User: The target is a bacterial GIY-YIG domain-containing protein: MISVKNIYLLPKVSGVYKVIDGQGTIIYVGQSKNIYRRWNNGHHILPKIIRECGDNTLIDWVEVPEWLLNRVENMTVSFYQPKFNRKTPPVV

The starting design is a 92-residue minibinder: DSASTENEFFNAFVNLLQFLAYIEKGKGKSKKELKEMRRRLRRLIKKFKARVEKHVKDDSPKTQSMLDLLDDLLRMLDEAEERERREEAKQQ

Modelled complex:
């Protein structure tokens, strides 16, 4: 787990990551085949995180095999329901 | 809903995925070592699945998605075991 100020410390692994605000709430979940590269090449959510939650926000991650990335991300989104993730329409 | 209990189960689930990632990398491990590690992962998945089914009675999409993934992992590990069994029989 690291601060968003220290994204250069993120590992070059495939996995699912969580963004955690100052109150411990999971606010964004994503996945990448290379977490380091994803965050160090202008991640689209980073300006929103800093603007709305400050630069002391944390990133945590789990290494996941590439073939499981989509499923684990979806489960993690379903588990935490993070406010910055895109929501799908309800299925009735 | 017990958020503490769900966090505990999700963390245990994540640890199983990290073990799978370790096995799939195969770094410095013999075929025999990887076979034993897959068997150990299979036992851990079965035990965890039983815990989830015993202590979590809801049909929530997040619980079902986790159980579905665990079943897929068990099927994959069973197929690997069957393949190894066929290979051993050919060497007799």
């Amino acid at each position: 787990m690291i601060s968003v100020k220290n994204i250069y410390l993120l590992p070059k692994v495939s996995g699912v990551y969580k963004v955690i605000d100052g109150q411990g709430t999971i606010i964004y979940v994503g996945q990448s085949k290379n977490i380091y590269r994803r965050w160090n090449n202008g991640h689209h959510i980073l300006p929103k995180i800093i603007r709305e939650c400050g630069d002391n926000t944390l990133i945590d991650w789990v290494e996941v095999p590439e073939w499981l990335l989509n499923r684990v991300e979806n489960m993690t989104v379903s588990f935490y329901q993070p406010k910055f993730n895109r929501k799908t329409p309800p299925v009735v | 809903d017990s958020a503490s209990t769900e966090n505990e189960f999700f963390n245990a689930f994540v640890n199983l995925l990290q073990f799978l990632a370790y096995i799939e990398k195969g770094k410095g491990k013999s075929k025999k070592e990887l076979k034993e590690m897959r068997r150990r992962l299979r036992r851990l998945i079965k035990k965890f699945k039983a815990r989830v089914e015993k202590h979590v009675k809801d049909d929530s999409p997040k619980t079902q998605s986790m159980l579905d993934l665990l079943d897929d992992l068990l099927r994959m590990l069973d197929e690997a075991e069957e393949r190894e069994r066929r290979e051993e029989a050919k060497q007799q």

How does it sit?

Model: Every structure and binding outcome here comes from computation, not experiment. Binder helices 1 and 3 lie against a largely hydrophobic, mostly helical patch running from target Val62 to Tyr80. On helix 1, Phe10, Phe13, Val14 and Leu17 cover target Phe79, Met75, Val62 and Val72, respectively. On helix 3, Leu69 meets target Leu68, Arg71 and Met75, while Leu73 and Met76 rest against target Trp67. Binder Lys25 and Asp72 form salt bridges with target Glu63 and Arg71.

User: What happens to affinity with L16I?

Model: Predicted affinity holds steady. Binder position 16, in helix 1, has no lasting target contact as either leucine or isoleucine, which probably explains the indifference. The starting design remains the parent, the best so far and the base for the next mutation.

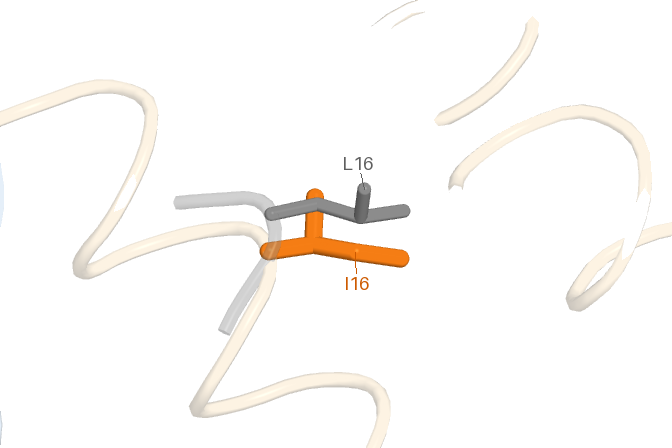
L16I, with the old side chain gray and the new one orange; target residues, blue in these close-ups, are too distant to appear here. The close-ups each come from a single predicted structure, whose polar contacts are dashed; the text goes by what most predictions agree on, which may be fewer bonds.

User: Does N7M make the association less stable?

Model: No, the modelled association becomes more stable. Binder Asn7, in helix 1, only grazes target Phe79 and Tyr80, whereas methionine settles against both. A flexible, nonpolar side chain plausibly suits these rings better than a short amide. Binder Phe10 also trades target Tyr80 for Met75. N7M joins the parent.

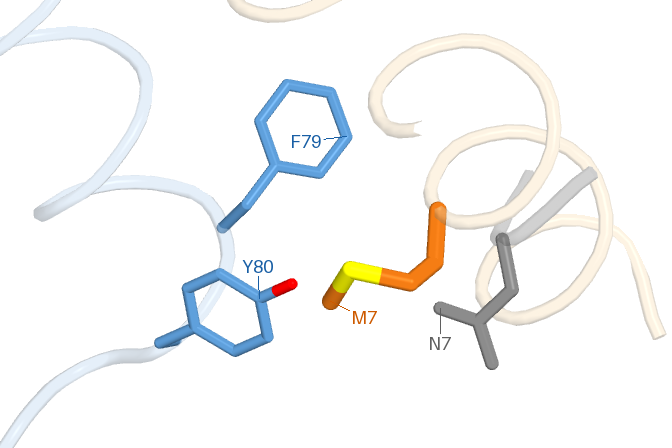
N7M with target Phe79 and Tyr80, the old binder laid onto the new pose.

User: Is V14I deleterious to binding?

Model: No, it is predicted to be advantageous. Both side chains sit against target Val62, a strand residue, so the contacts alone don't explain the gain. Isoleucine's extra carbon may fill that hydrophobic space more fully. V14I is carried forward.

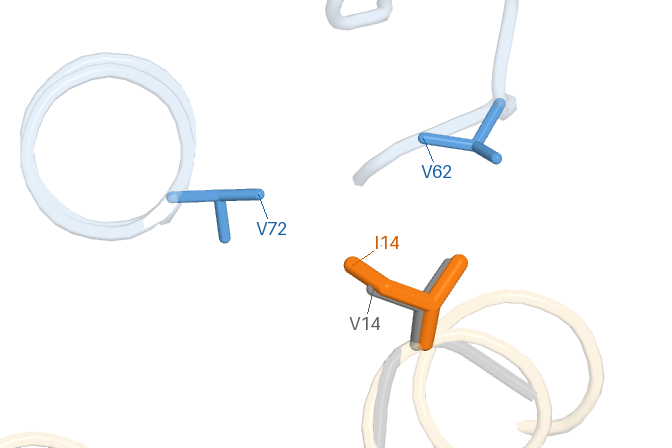
V14I with target Val62 and Val72.

User: What is the expected outcome of L17Q?

Model: Probably much diminished binding. Binder Leu17 lies against target Val72, but glutamine keeps no stable contact, and the binder adopts a different pose. A polar amide is likely a poor partner for this nonpolar spot. The parent keeps leucine.

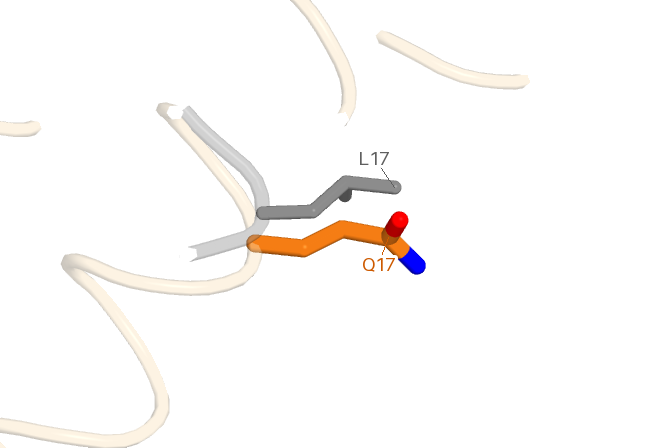
L17Q, the old binder laid onto the new pose, with no target residue near enough to draw.

User: How does affinity respond to E6R+E24K+K25R?

Model: Predicted affinity falls sharply. In helix 1, Arg6 only skims target Phe79, which Glu6 lay against. Lys24 loses the glutamate's hydrogen bond to target Trp67 and most of its contact with Pro65, and binder Ala21 leaves Pro65 too. Arg25 preserves the salt bridge to target Glu63, and binder Asn11 gains a hydrogen bond to target Tyr80. Looser packing at both ends may be responsible, but no single mutation can be blamed. None is kept.

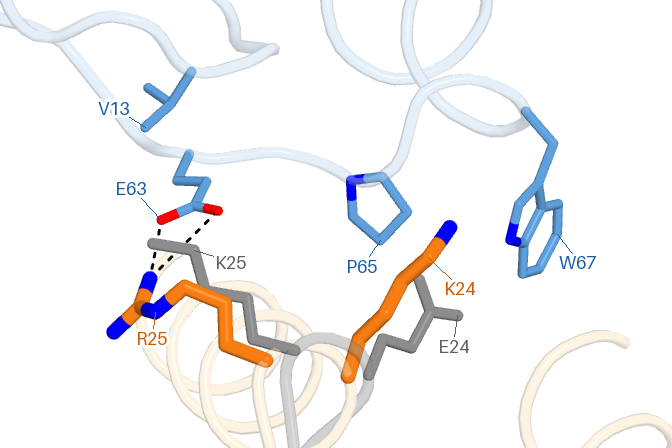
E24K and K25R with target Val13, Glu63, Pro65 and Trp67.

User: Does F13W destabilize the association?

Model: Yes, the association is predicted to be far less stable. Binder Phe13 rests on target Met75, but with tryptophan the binder cannot be placed reliably. The larger ring may not fit in the middle of the interface, though there are no dependable contacts to show it. Phe13 stays.

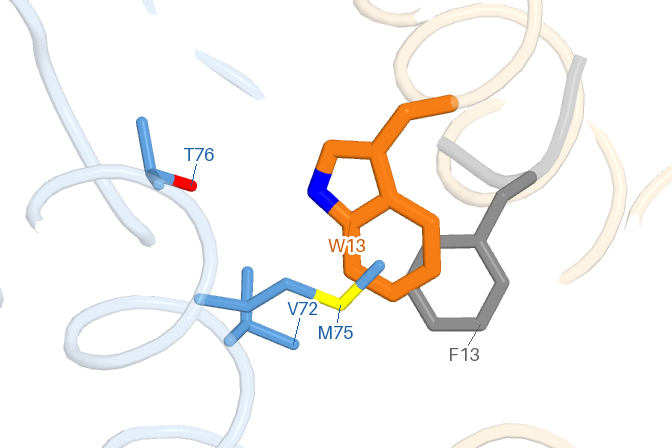
F13W with target Val72, Met75 and Thr76.

User: Is L73F harmful to binding?

Model: Yes, it is predicted to be deleterious. In helix 3, Leu73 contacts target Trp67, while phenylalanine meets target Leu68 instead. Binder Met66 gains target Phe79, but binder Leu20 loses target Pro65, and binder Glu24 loses its hydrogen bond to Trp67. The bulkier ring seems to disturb the fit at this end, and the parent is unchanged.

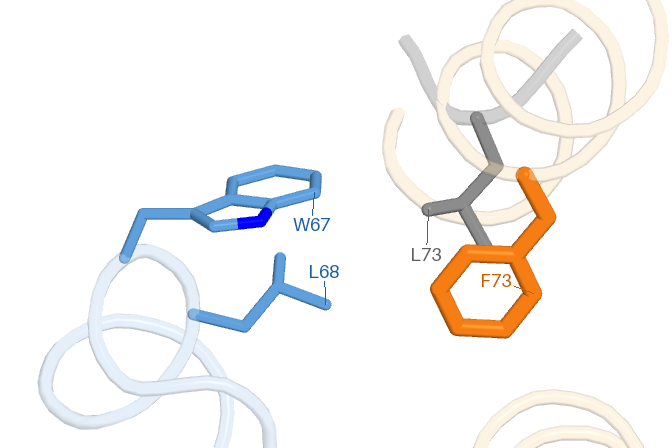
L73F with target Trp67 and Leu68.

User: What should be expected from L69R?

Model: Probably far weaker binding. Binder Leu69 nestles among target Leu68, Arg71 and Met75, and with arginine no trustworthy arrangement emerges. A plausible reason is the cost of burying a charge in a mostly nonpolar site, here next to another arginine. It is dropped.

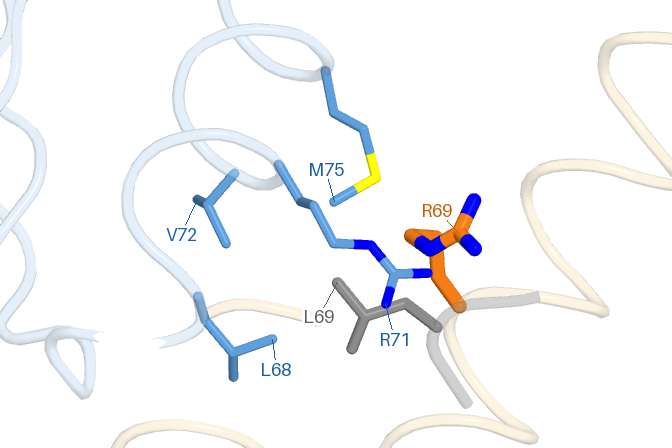
L69R laid onto the earlier design's pose, with target Leu68, Arg71, Val72 and Met75.

User: What does E24V do to affinity?

Model: Computed affinity stays about level. Binder Glu24 touches target Pro65 and hydrogen-bonds to Trp67; valine gives up both and lies against the Trp67 ring. Nonpolar contact may compensate, which suggests the hydrogen bond is dispensable. The parent keeps Glu24.

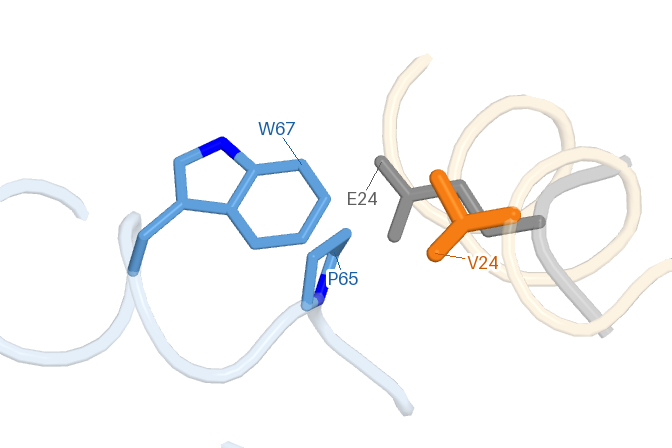
E24V with target Pro65 and Trp67.

User: Is the association less stable with F10K?

Model: Yes, far less stable in the prediction. Binder Phe10 spans target Met75, Thr76 and Phe79, whereas the lysine design has no credible placement. Exchanging a broad ring for a slender, charged chain probably removes a hydrophobic anchor. Phe10 remains.

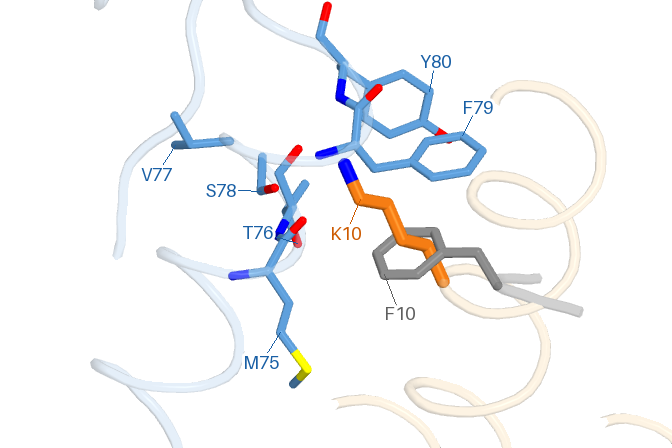
F10K laid onto the earlier design's pose, with target Met75, Thr76, Val77, Ser78, Phe79 and Tyr80.

User: Is A21V+T63L+D72S deleterious?

Model: No, it is predicted to be highly advantageous. In helix 1, Val21 keeps alanine's contacts with target Glu63 and Pro65 while offering more nonpolar surface. In helix 3, Leu63 just brushes target Phe79, where threonine had no lasting contact. Ser72 replaces aspartate's salt bridge to target Arg71 with a hydrogen bond and also meets target Trp67.

Binder Met66 now lies against target Met75 and Phe79, and binder Asp68 gains a backbone hydrogen bond with Arg71. Binder Gln18, Glu24 and Ser65 lose their respective contacts with target Val62, Trp67 and Met75. Helix 3 may be seated better, but the credit can't be divided. All three mutations enter the parent.

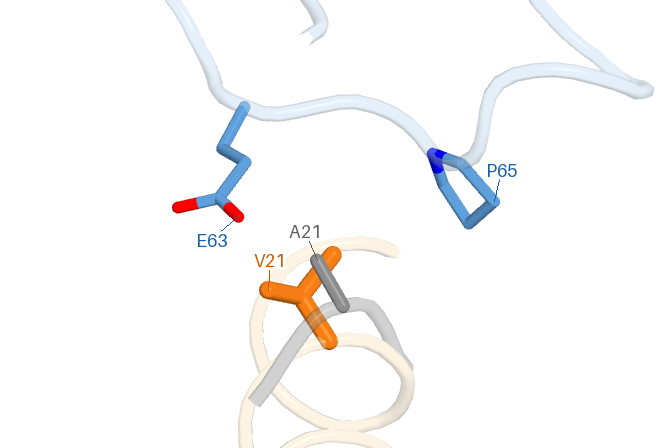
A21V with target Glu63 and Pro65.

User: What is the likely outcome of L69D?

Model: Probably greatly diminished binding. Aspartate forms a salt bridge with target Arg71 but loses leucine's contact with target Met75. The binder's Asp68 also loses its bond to Arg71, and its Leu17 and Phe10 leave target Val72 and Tyr80. Since both charges fare badly here, the position appears to need nonpolar packing more than an ion pair. Leu69 stays.

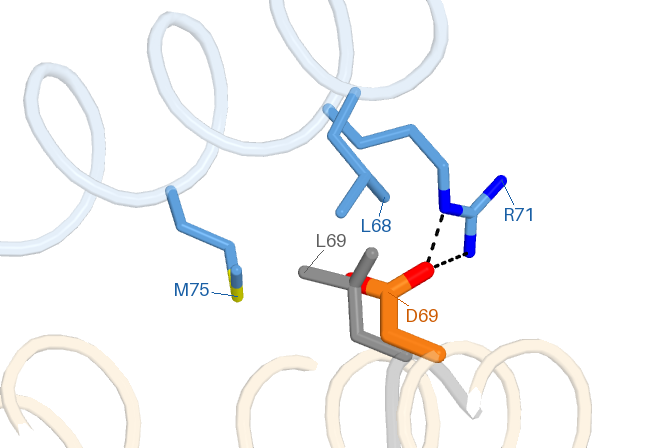
L69D with target Leu68, Arg71 and Met75.

User: What happens to affinity with F10M?

Model: Predicted affinity falls. Methionine retains target Met75, Phe79 and Tyr80 but misses Thr76. Binder Met7, Lys62 and Asp68 lose contacts with target Phe79, Ser78 and Arg71, although binder Glu24, Ser65 and Leu69 gain others. The drop is smaller than lysine's in the earlier parent, suggesting that hydrophobicity helps and the ring's shape adds more. It isn't kept.

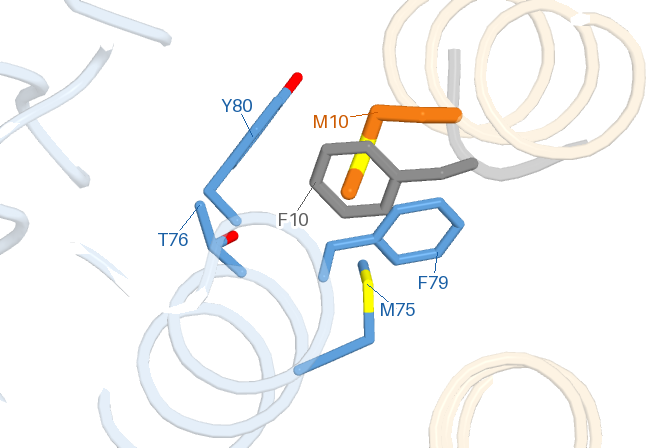
F10M with target Met75, Thr76, Phe79 and Tyr80.

User: Does F13A+Q18R+L69V make the association less stable?

Model: Yes, modelled stability declines. Ala13 still reaches target Met75, with a much smaller side chain. Arg18 gives up glutamine's hydrogen bond to the backbone of target Glu63 and only grazes target Trp61 and Val62. Val69 keeps target Arg71 and Met75 and adds Val72. Binder Arg75 comes close to the like-charged target Arg71, while binder Asp68 and Leu73 lose target Arg71 and Trp67. This design alone can't separate the causes, and the parent stands.

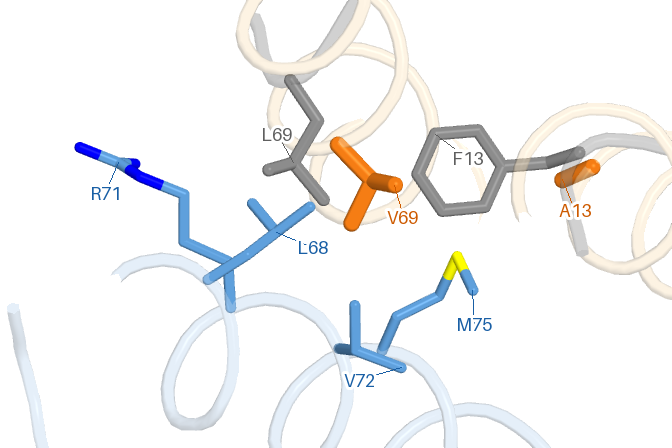
L69V and F13A with target Leu68, Arg71, Val72 and Met75.

User: Is L17I+L69V+L77I detrimental?

Model: No, it is predicted to be neutral. Binder position 17 shifts from target Val72 to Val64, and position 69 keeps target Arg71 but loses Met75. Position 77, in helix 3, has no regular target contact either way. Binder Phe10 loses target Tyr80. Keeping these side chains aliphatic may be why the set is tolerated, but it doesn't replace the parent.

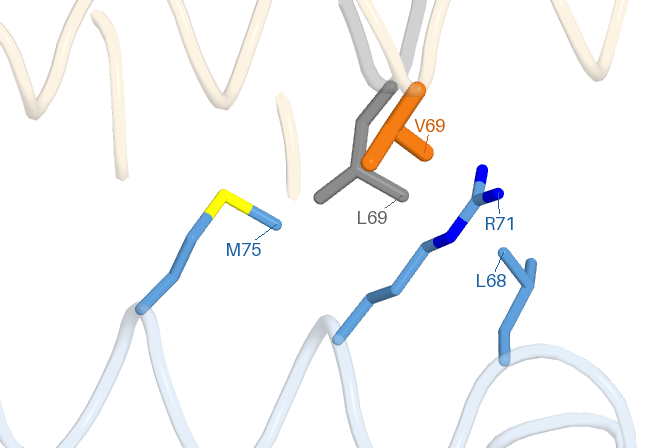
L69V with target Leu68, Arg71 and Met75.

User: What is the expected outcome of L69V alone?

Model: Probably unchanged binding. Like leucine, valine contacts target Arg71 and Met75, so a smaller nonpolar side chain seems sufficient. This points to F13A, Q18R or a combined effect as the source of the decline with F13A+Q18R+L69V. The parent keeps Leu69.

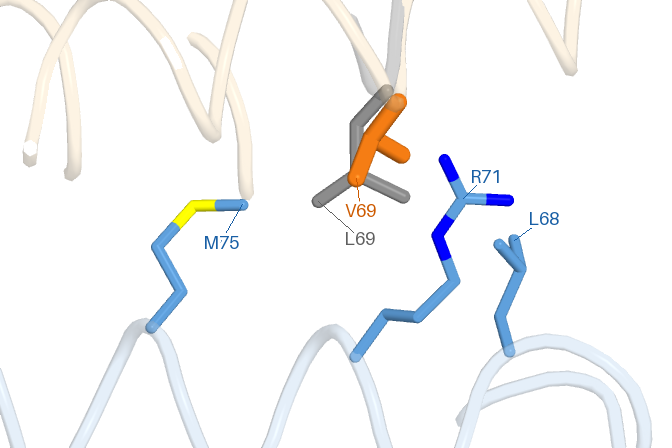
L69V on its own, with target Leu68, Arg71 and Met75.

User: Which design is best overall?

Model: The one carrying N7M+V14I+A21V+T63L+D72S, which has a confidently modelled interface and is predicted to bind far better than the start: DSASTEMEFFNAFINLLQFLVYIEKGKGKSKKELKEMRRRLRRLIKKFKARVEKHVKDDSPKLQSMLDLLDSLLRMLDEAEERERREEAKQQ

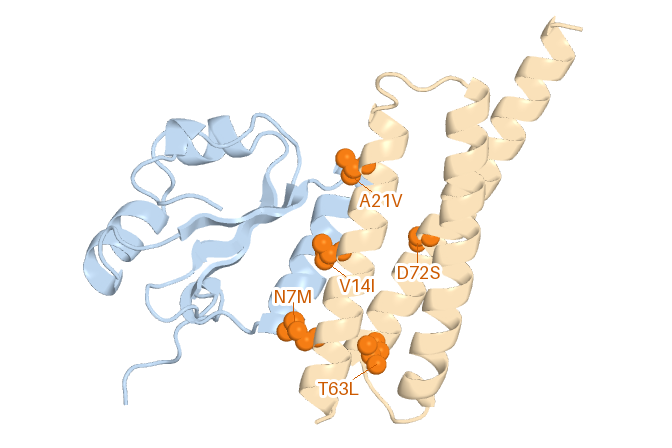
The whole final complex, target pale blue and binder pale orange, with side chains that differ from the start as orange spheres.

User: What does this target want from a binder?

Model: The predictions favor a well-fitted hydrophobic face. On binder helix 1, that means methionine at 7 against target Phe79 and Tyr80, phenylalanines at 10 and 13 around target Met75, isoleucine at 14 against target Val62, and an aliphatic residue at 17 near target Val72. On helix 3, they favor leucine or valine at 69 beside target Arg71 and Met75, and leucine at 73 against target Trp67. Binder Val21, Leu63 and Ser72 are supported only as a set.

Polar contacts with target Glu63 and Arg71 border this face, but a new salt bridge doesn't appear to repay lost packing. The predictions argue against lysine or methionine at binder position 10, glutamine at 17, either charge at 69, and bulkier side chains at 13 and 73.